Side-chain requirements for an antibody against a bacterial aldolase

An exposed sheet of β-strands poses a mixed chemical problem, because a binder has to cover its aromatic side chains while replacing the water around the charged and polar groups beside them. The site considered here, on 2,4-dihydroxyhept-2-ene-1,7-dioic acid aldolase from Gammaproteobacteria, was largely such a surface, and the binder was an antibody Fv. All structures and binding effects described here were predicted computationally, and none was measured.

Target sequence: MNHHVTTQIQTPDGSKYLRHLCKHFNHKVQAEWDDQQGRVFFDMGTCAFHATESMLTIECQAASDEALEVVKDIVKSHFDRFARREAVELTWGTTG

Starting design: VH: EVQLVQSGAEVKKPGESLKISCKGSGYTFTNHAIGWVRQMPGKGLEWMGMIATKGLETYYSEKFKVQVTISADKSISTAYLQWSSLKASDTAMYYCARANFSARHAMDYWGQGTLVTVSS VL: DIVMTQTPLSLSVTPGQPASISCRSSQSVLFGNVYNYLHWYLQKPGQSPQLLIYEASNRASGVPDRFSGSGSGTDFTLKISRVEAEDVGVYYCMQTRYLPFTFGQGTKVEIK

Co-folded model of the target and the binder:
């Protein structure tokens, strides 16, 4: 897949967010994760997560810009819901 | 013991259809993906695509996306690679392999290969 | 697509001597500054490929410790400390960070 975007979120809770997202998505699609990394396989693309003590890195991939926007929207909507109490939201940068 | 057993060798003519299989055993089939790899005679390995077996999501190398269909039947732990119309250039060895999610999709177990020969 | 370039493409080694194979990716396969999505396989004559090294440096189950992997980002090396007759075959690197996954061209290792 040659369309991808990466963003980083400063948070001490990155491991919590990635595990929560991956566990949630794993109800319907394949996801893998541990305390520091995860990857989710959607029908239209994939998303990868990596957490440090202070940073969550998120990278999405898709075969087209349209599909990439779908993956970005799915991940943002779920992340923002899970991070609402900490007042943290995901902001996507420029897509490639 | 993890095993991937592929269907037997095929001799076909151009224009014919073909579906080859890869049956996994010794592990929970839906915990890992199945990838397909082509090796043309005397050539290297080419990643064709894979299927994430839980949700049946498929991913293709662009070269193969219109050429083949990847699928799976979870109830019998079997993945498939399918052509609707074979060409002589499809003559190759085809491997399936388990892409291990816990090892960053390293292909840790491989099938024995299915030789496909397409000639007029 | 990520291009994986192996050097050399062919290698003749005296038994008991070391061997080294290089793999370079056109883009970094390091994710999160931690995980290198780079794996090594051996295909012995007439056999299916087998996993040797995963995530740049981890030996797969049953792989002798004379095999070691190193490198990060774009440059990776597979080393065999003492080549044995059973090590003959074609070695491939493969990246799994970006879809489609891609193999290197292969390095044929022979005994001279």
């Amino acid at each position: 897949m040659n369309h991808h975007v990466t963003t980083q979120i400063q948070t001490p809770d990155g491991s919590k967010y990635l595990r929560h997202l991956c566990k949630h998505f794993n109800h319907k699609v394949q996801a893998e994760w541990d305390d520091q990394q995860g990857r989710v396989f959607f029908d239209m693309g994939t998303c990868a997560f990596h957490a440090t003590e202070s940073m969550l890195t998120i990278e999405c991939q898709a075969a087209s810009d349209e599909a990439l926007e779908v993956v970005k929207d799915i991940v943002k909507s779920h992340f923002d819901r899970f991070a609402r109490r900490e007042a943290v939201e995901l902001t996507w940068g420029t897509t490639g | 013991e993890v095993q991937l057993v592929q269907s037997g060798a095929e001799v076909k003519k151009p224009g014919e259809s073909l579906k080859i299989s890869c049956k996994g055993s010794g592990y929970t089939f839906t915990n890992h993906a199945i990838g397909w790899v082509r090796q043309m005679p005397g050539k290297g390995l080419e990643w064709m695509g894979m299927i994430a077996t839980k949700g049946l999501e498929t991913y293709y190398s662009e070269k193969f996306k219109v050429q083949v269909t990847i699928s799976a039947d979870k109830s019998i732990s079997t993945a498939y690679l399918q052509w609707s119309s074979l060409k002589a250039s499809d003559t190759a060895m085809y491997y399936c392999a388990r892409a291990n999610f816990s090892a960053r999709h390293a292909m840790d177990y491989w099938g024995q290969g299915t030789l496909v020969t397409v000639s007029s | 697509d990520i291009v994986m370039t192996q050097t050399p493409l062919s290698l003749s080694v005296t038994p008991g001597q070391p061997a080294s194979i290089s793999c370079r990716s056109s883009q970094s396969v390091l994710f999160g500054n931690v995980y290198n999505y780079l794996h090594w396989y051996l295909q012995k004559p007439g056999q299916s490929p087998q996993l040797l090294i995963y995530e740049a440096s981890n030996r797969a189950s049953g792989v002798p410790d004379r095999f070691s992997g190193s490198g990060s980002g774009t440059d990776f090396t597979l080393k065999i400390s003492r080549v044995e007759a059973e090590d003959v075959g074609v070695y491939y690197c493969m990246q799994t960070r970006y879809l489609p996954f891609t193999f290197g061209q292969g390095t044929k290792v022979e005994i001279k």

Numbering runs sequentially along each chain. Antibody residues are marked HC (heavy chain) or LC (light chain), and unmarked residues belong to the target. Each variant was compared with the reference, the best design up to that point.

HC Lys54Gln + HC Arg104Leu was predicted to weaken binding relative to the starting design. The lysine had hydrogen-bonded to the Asn26 backbone and lain against Asn26 and Gln30, while the arginine had rested on Gln37. The variant could not be placed reliably, so its contacts offered no explanation.

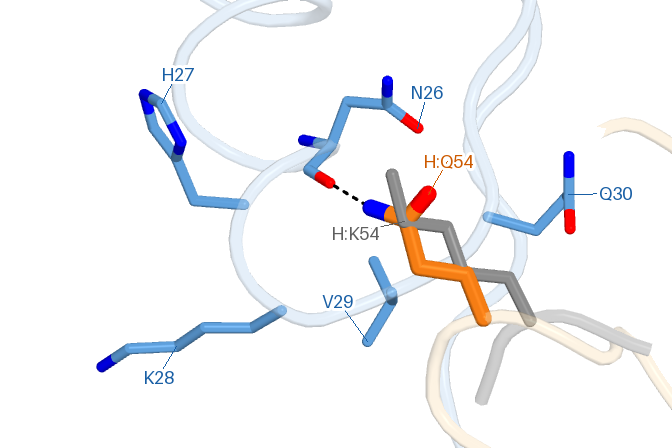
HC Lys54Gln near target Asn26 and Gln30, with the old side chain gray, the new one orange and target residues blue. Only one of the repeated predictions is pictured each time, with dashes for its possible hydrogen bonds; a bond that most other predictions lack is treated as absent in the text.

LC Gly32Ser was predicted to bind far more tightly and became the reference. Glycine had offered His50 only a backbone hydrogen bond, whereas serine hydrogen-bonded to His50 and packed against both it and Thr57. A small hydroxyl side chain probably suited this polar pair. Elsewhere, HC Phe101 exchanged Gln30 and Phe41 for Trp33 and Gln37.

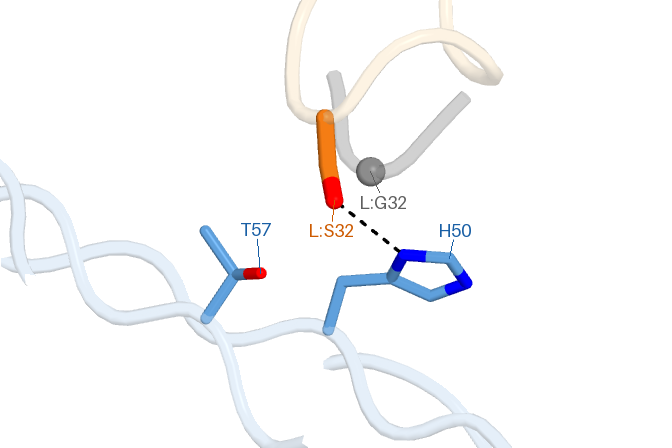
LC Gly32Ser beside target His50 and Thr57.

HC Ala33Pro + HC Glu57Pro was expected to help, and both swaps were carried forward. HC Pro33 reached Gln30 and Phe41, where alanine had made no steady contact. The glutamate had lain against Val29 and Asp43, while its replacement only grazed Phe41, Phe42 and Asp43. Added packing, relief of repulsion from Asp43, or both may have outweighed a lost backbone hydrogen bond from LC Thr96 to Arg39.

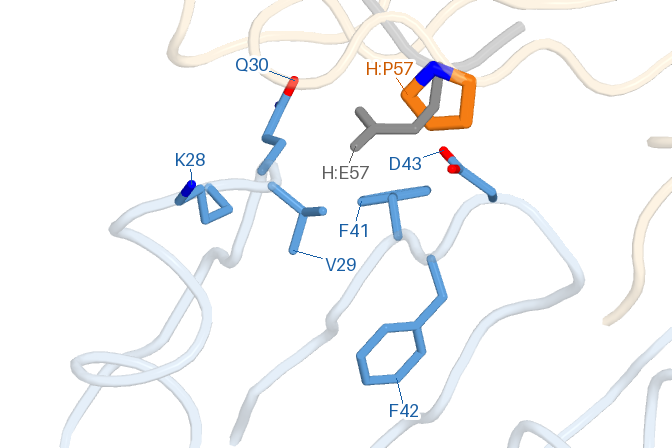
HC Glu57Pro near target Val29, Phe41 and Asp43.

Weaker binding was predicted for HC Lys54Gln + HC Tyr59Leu. Glutamine lost the lysine's hydrogen bonds to Asn26 and found no stable partner. The tyrosine had touched Met1, Phe41 and Thr46 and hydrogen-bonded to the Phe42 backbone, whereas leucine met Gln30 and Phe41 in a shifted pose. Losing both polar anchors may have let the antibody slide.

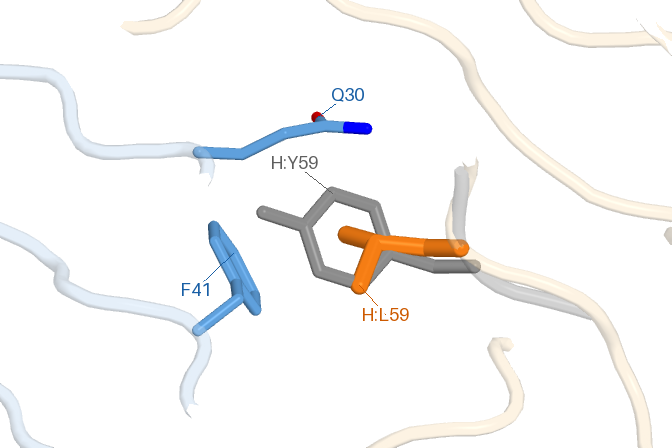
HC Tyr59Leu near target Gln30 and Phe41, with the old binder overlaid on the new pose.

HC Pro33Ala + HC Ala52Gly was expected to hurt. Both reference residues had packed against Gln30 and Phe41, and of these contacts only a glancing one between glycine and Gln30 remained. The LC Thr96 bond to Arg39 returned, but apparently could not make up for the missing nonpolar surface.

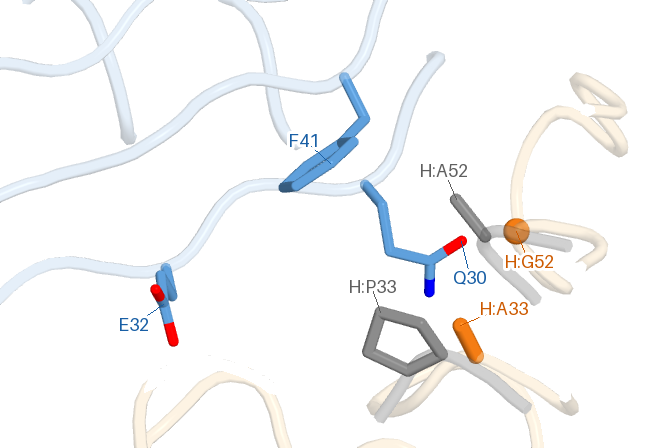
HC Pro33Ala + HC Ala52Gly near target Gln30, Glu32 and Phe41.

HC Asn31Arg + LC Arg97His left predicted binding about the same and was not adopted. Both positions kept their backbone hydrogen bonds, to Gln30 and Gln61 respectively. Histidine replaced the salt bridge to Glu59 with a hydrogen bond, which suggested that a polar partner could suffice there.

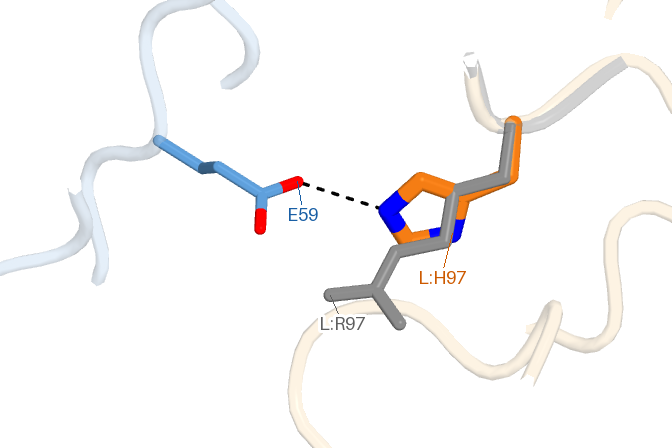
LC Arg97His beside target Glu59.

The variant HC Phe101Leu + LC Tyr98Phe was predicted to bind more weakly. HC Phe101 had spanned Glu32, Trp33, Gln37 and Gly38, but leucine reached only Glu32. LC Phe98 still lay against His4 and Glu59, without the hydroxyl that had bonded to the latter. Either loss could have been responsible.

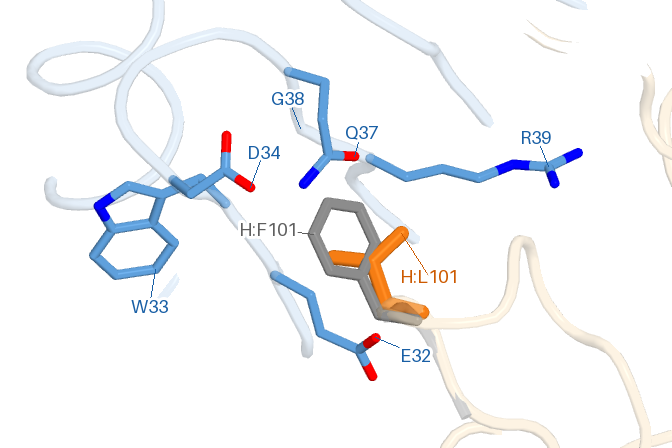
HC Phe101Leu near target Glu32, Trp33, Gln37 and Gly38.

HC Phe101Trp + LC Phe31His was expected to hurt greatly. The swaps enlarged the ring beside Trp33 and put a smaller, more polar one where LC Phe31 had covered Ala48, Phe49, His50 and Glu59. No dependable model of the complex emerged, leaving the cause unresolved.

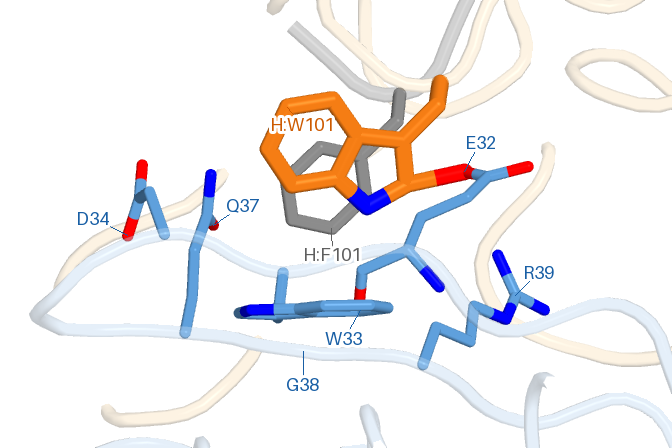
HC Phe101Trp with target Glu32, Trp33, Gln37 and Arg39.

LC Ser32Phe was predicted to weaken binding sharply. Phenylalanine still touched Thr57 but gave up both the hydrogen bond and the packing with His50. A bulky nonpolar ring seemed a poor substitute for the compact hydroxyl.

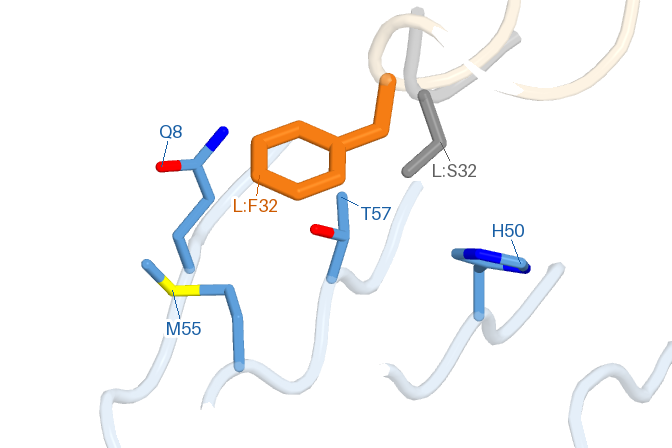
LC Ser32Phe near target His50, Met55 and Thr57.

No appreciable change was predicted for LC Leu99Ile, and the reference stood. Isoleucine preserved the packing against Met1 and the backbone hydrogen bonds to Met1 and Gln61. The position probably tolerated an isomer because it worked largely through its main chain.

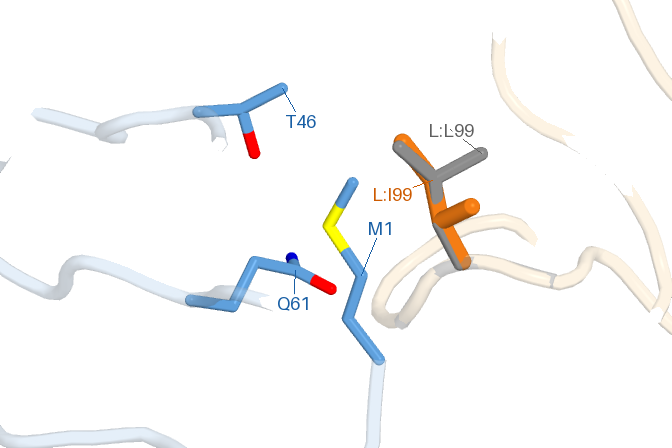
LC Leu99Ile near target Met1, Thr46 and Gln61.

LC Phe31Ile was expected to hurt. Isoleucine retained His50 and Glu59 and picked up Thr57, but no longer reached Ala48 or Phe49. New hydrogen bonds elsewhere came with losses of HC packing. A flat ring plausibly covered this strand better than a branched side chain.

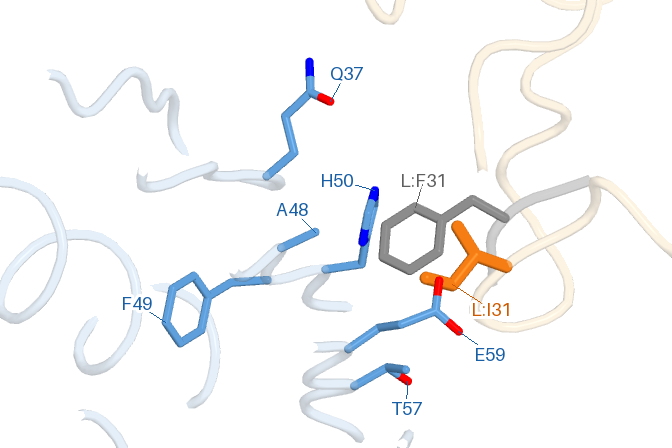
LC Phe31Ile near target Ala48, Phe49, His50 and Glu59.

With LC Ser32Tyr, the antibody was predicted to bind far more weakly. Tyrosine spread over His50, Thr52, Met55 and Thr57, yet the hydrogen bond to His50 disappeared, as did the contact between LC Val34 and His50. Taken with the phenylalanine result, this suggested that the position needed a small residue with its hydroxyl near the backbone.

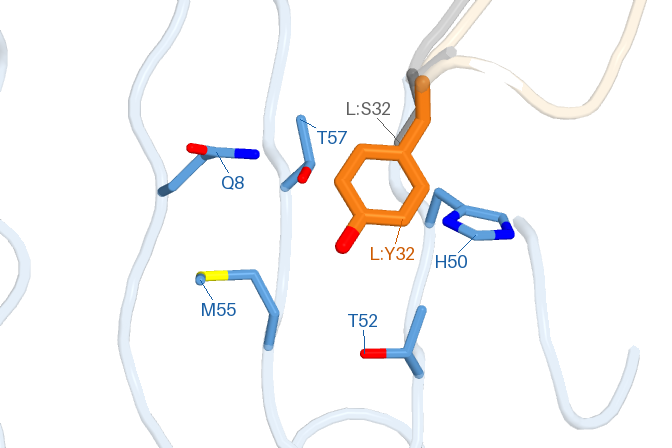
LC Ser32Tyr near target His50, Thr52, Met55 and Thr57.

HC His105Trp + LC Arg97Asn was predicted to weaken binding. Tryptophan stayed against Arg39 and Phe41 but merely touched Glu32, to which histidine had hydrogen-bonded. Asparagine kept the backbone bond to Gln61 and lost the salt bridge to Glu59. Each carboxylate thus lost a polar partner, a likely cost that could not be divided between the swaps.

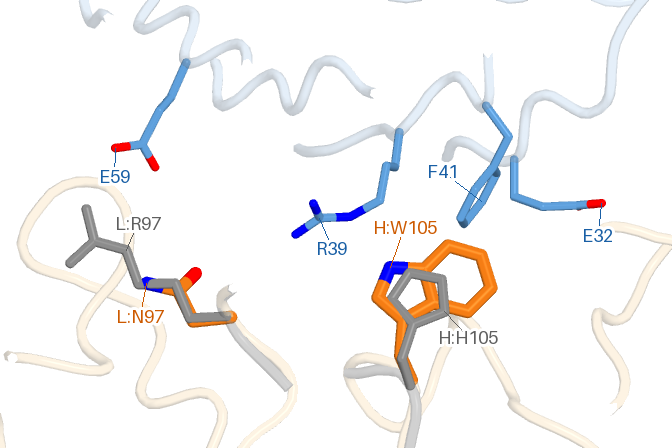
HC His105Trp + LC Arg97Asn near target Glu32, Arg39, Phe41 and Glu59.

Much weaker binding was predicted for HC Thr53Glu + LC Phe31Ile. The threonine had bonded to Gln30 through its backbone, and the phenylalanine had covered the strand around Phe49, but the new contacts were too uncertain to interpret. Since the isoleucine swap alone had been less damaging, glutamate probably added to the penalty.

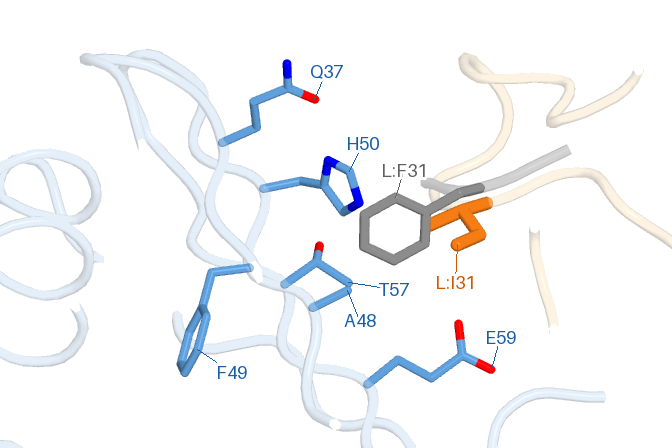
LC Phe31Ile with target Ala48, Phe49, His50 and Thr57.

HC Arg104Gly + LC Phe101Tyr was predicted to strengthen binding and became the reference. The arginine had leaned on Gln37, whereas glycine made a backbone hydrogen bond to Arg39. Tyrosine also bonded to Arg39, from a position that had lacked any steady contact. Removing a nearby positive charge and adding a hydroxyl may both have suited Arg39, although neither swap was tested alone. HC Phe101 gained contact with Asp34 and Arg39, while HC Pro33 lost Gln30 and Phe41.

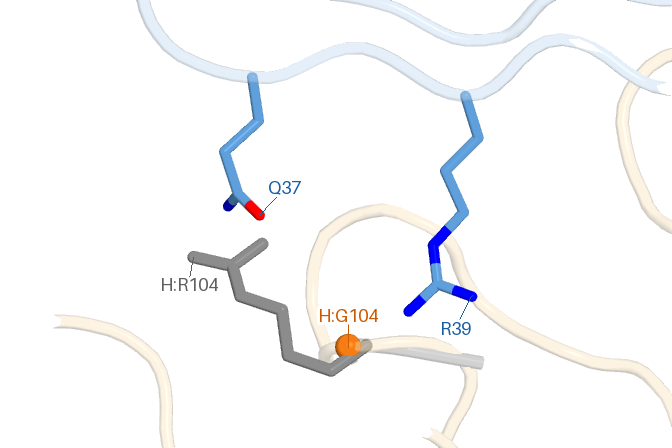
HC Arg104Gly beside target Gln37 and Arg39.

The best design overall carried LC Gly32Ser + HC Ala33Pro + HC Glu57Pro + HC Arg104Gly + LC Phe101Tyr. It had a confidently modelled interface and was predicted to bind far more tightly than the start.

Final design: VH: EVQLVQSGAEVKKPGESLKISCKGSGYTFTNHPIGWVRQMPGKGLEWMGMIATKGLPTYYSEKFKVQVTISADKSISTAYLQWSSLKASDTAMYYCARANFSAGHAMDYWGQGTLVTVSS VL: DIVMTQTPLSLSVTPGQPASISCRSSQSVLFSNVYNYLHWYLQKPGQSPQLLIYEASNRASGVPDRFSGSGSGTDFTLKISRVEAEDVGVYYCMQTRYLPYTFGQGTKVEIK

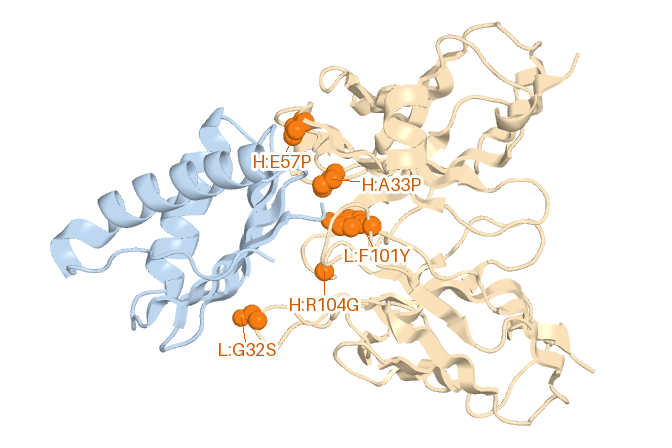
The final complex, with the target pale blue, the binder pale orange and side chains that differ from the start as orange spheres.

The predictions most clearly favored a small hydrogen-bonding residue, LC Ser32, against His50 and Thr57, next to an aromatic ring, LC Phe31, over Ala48 and Phe49. Paired swaps gave less direct support for hydrogen-bond acceptors around Arg39 (LC Tyr101 and the HC Gly104 backbone) and for polar partners at Glu32 (HC His105) and Glu59 (LC Tyr98, with arginine or histidine at LC 97). With the same caution, they favored HC Phe101 beside Trp33, HC Tyr59 and HC Ala52 on Phe41, HC Lys54 at Asn26, and the prolines at HC 33 and HC 57. They argued against large rings at LC 32, probably against glutamate at HC 53 or HC 57, and against giving up a hydrogen bond for a larger area of contact.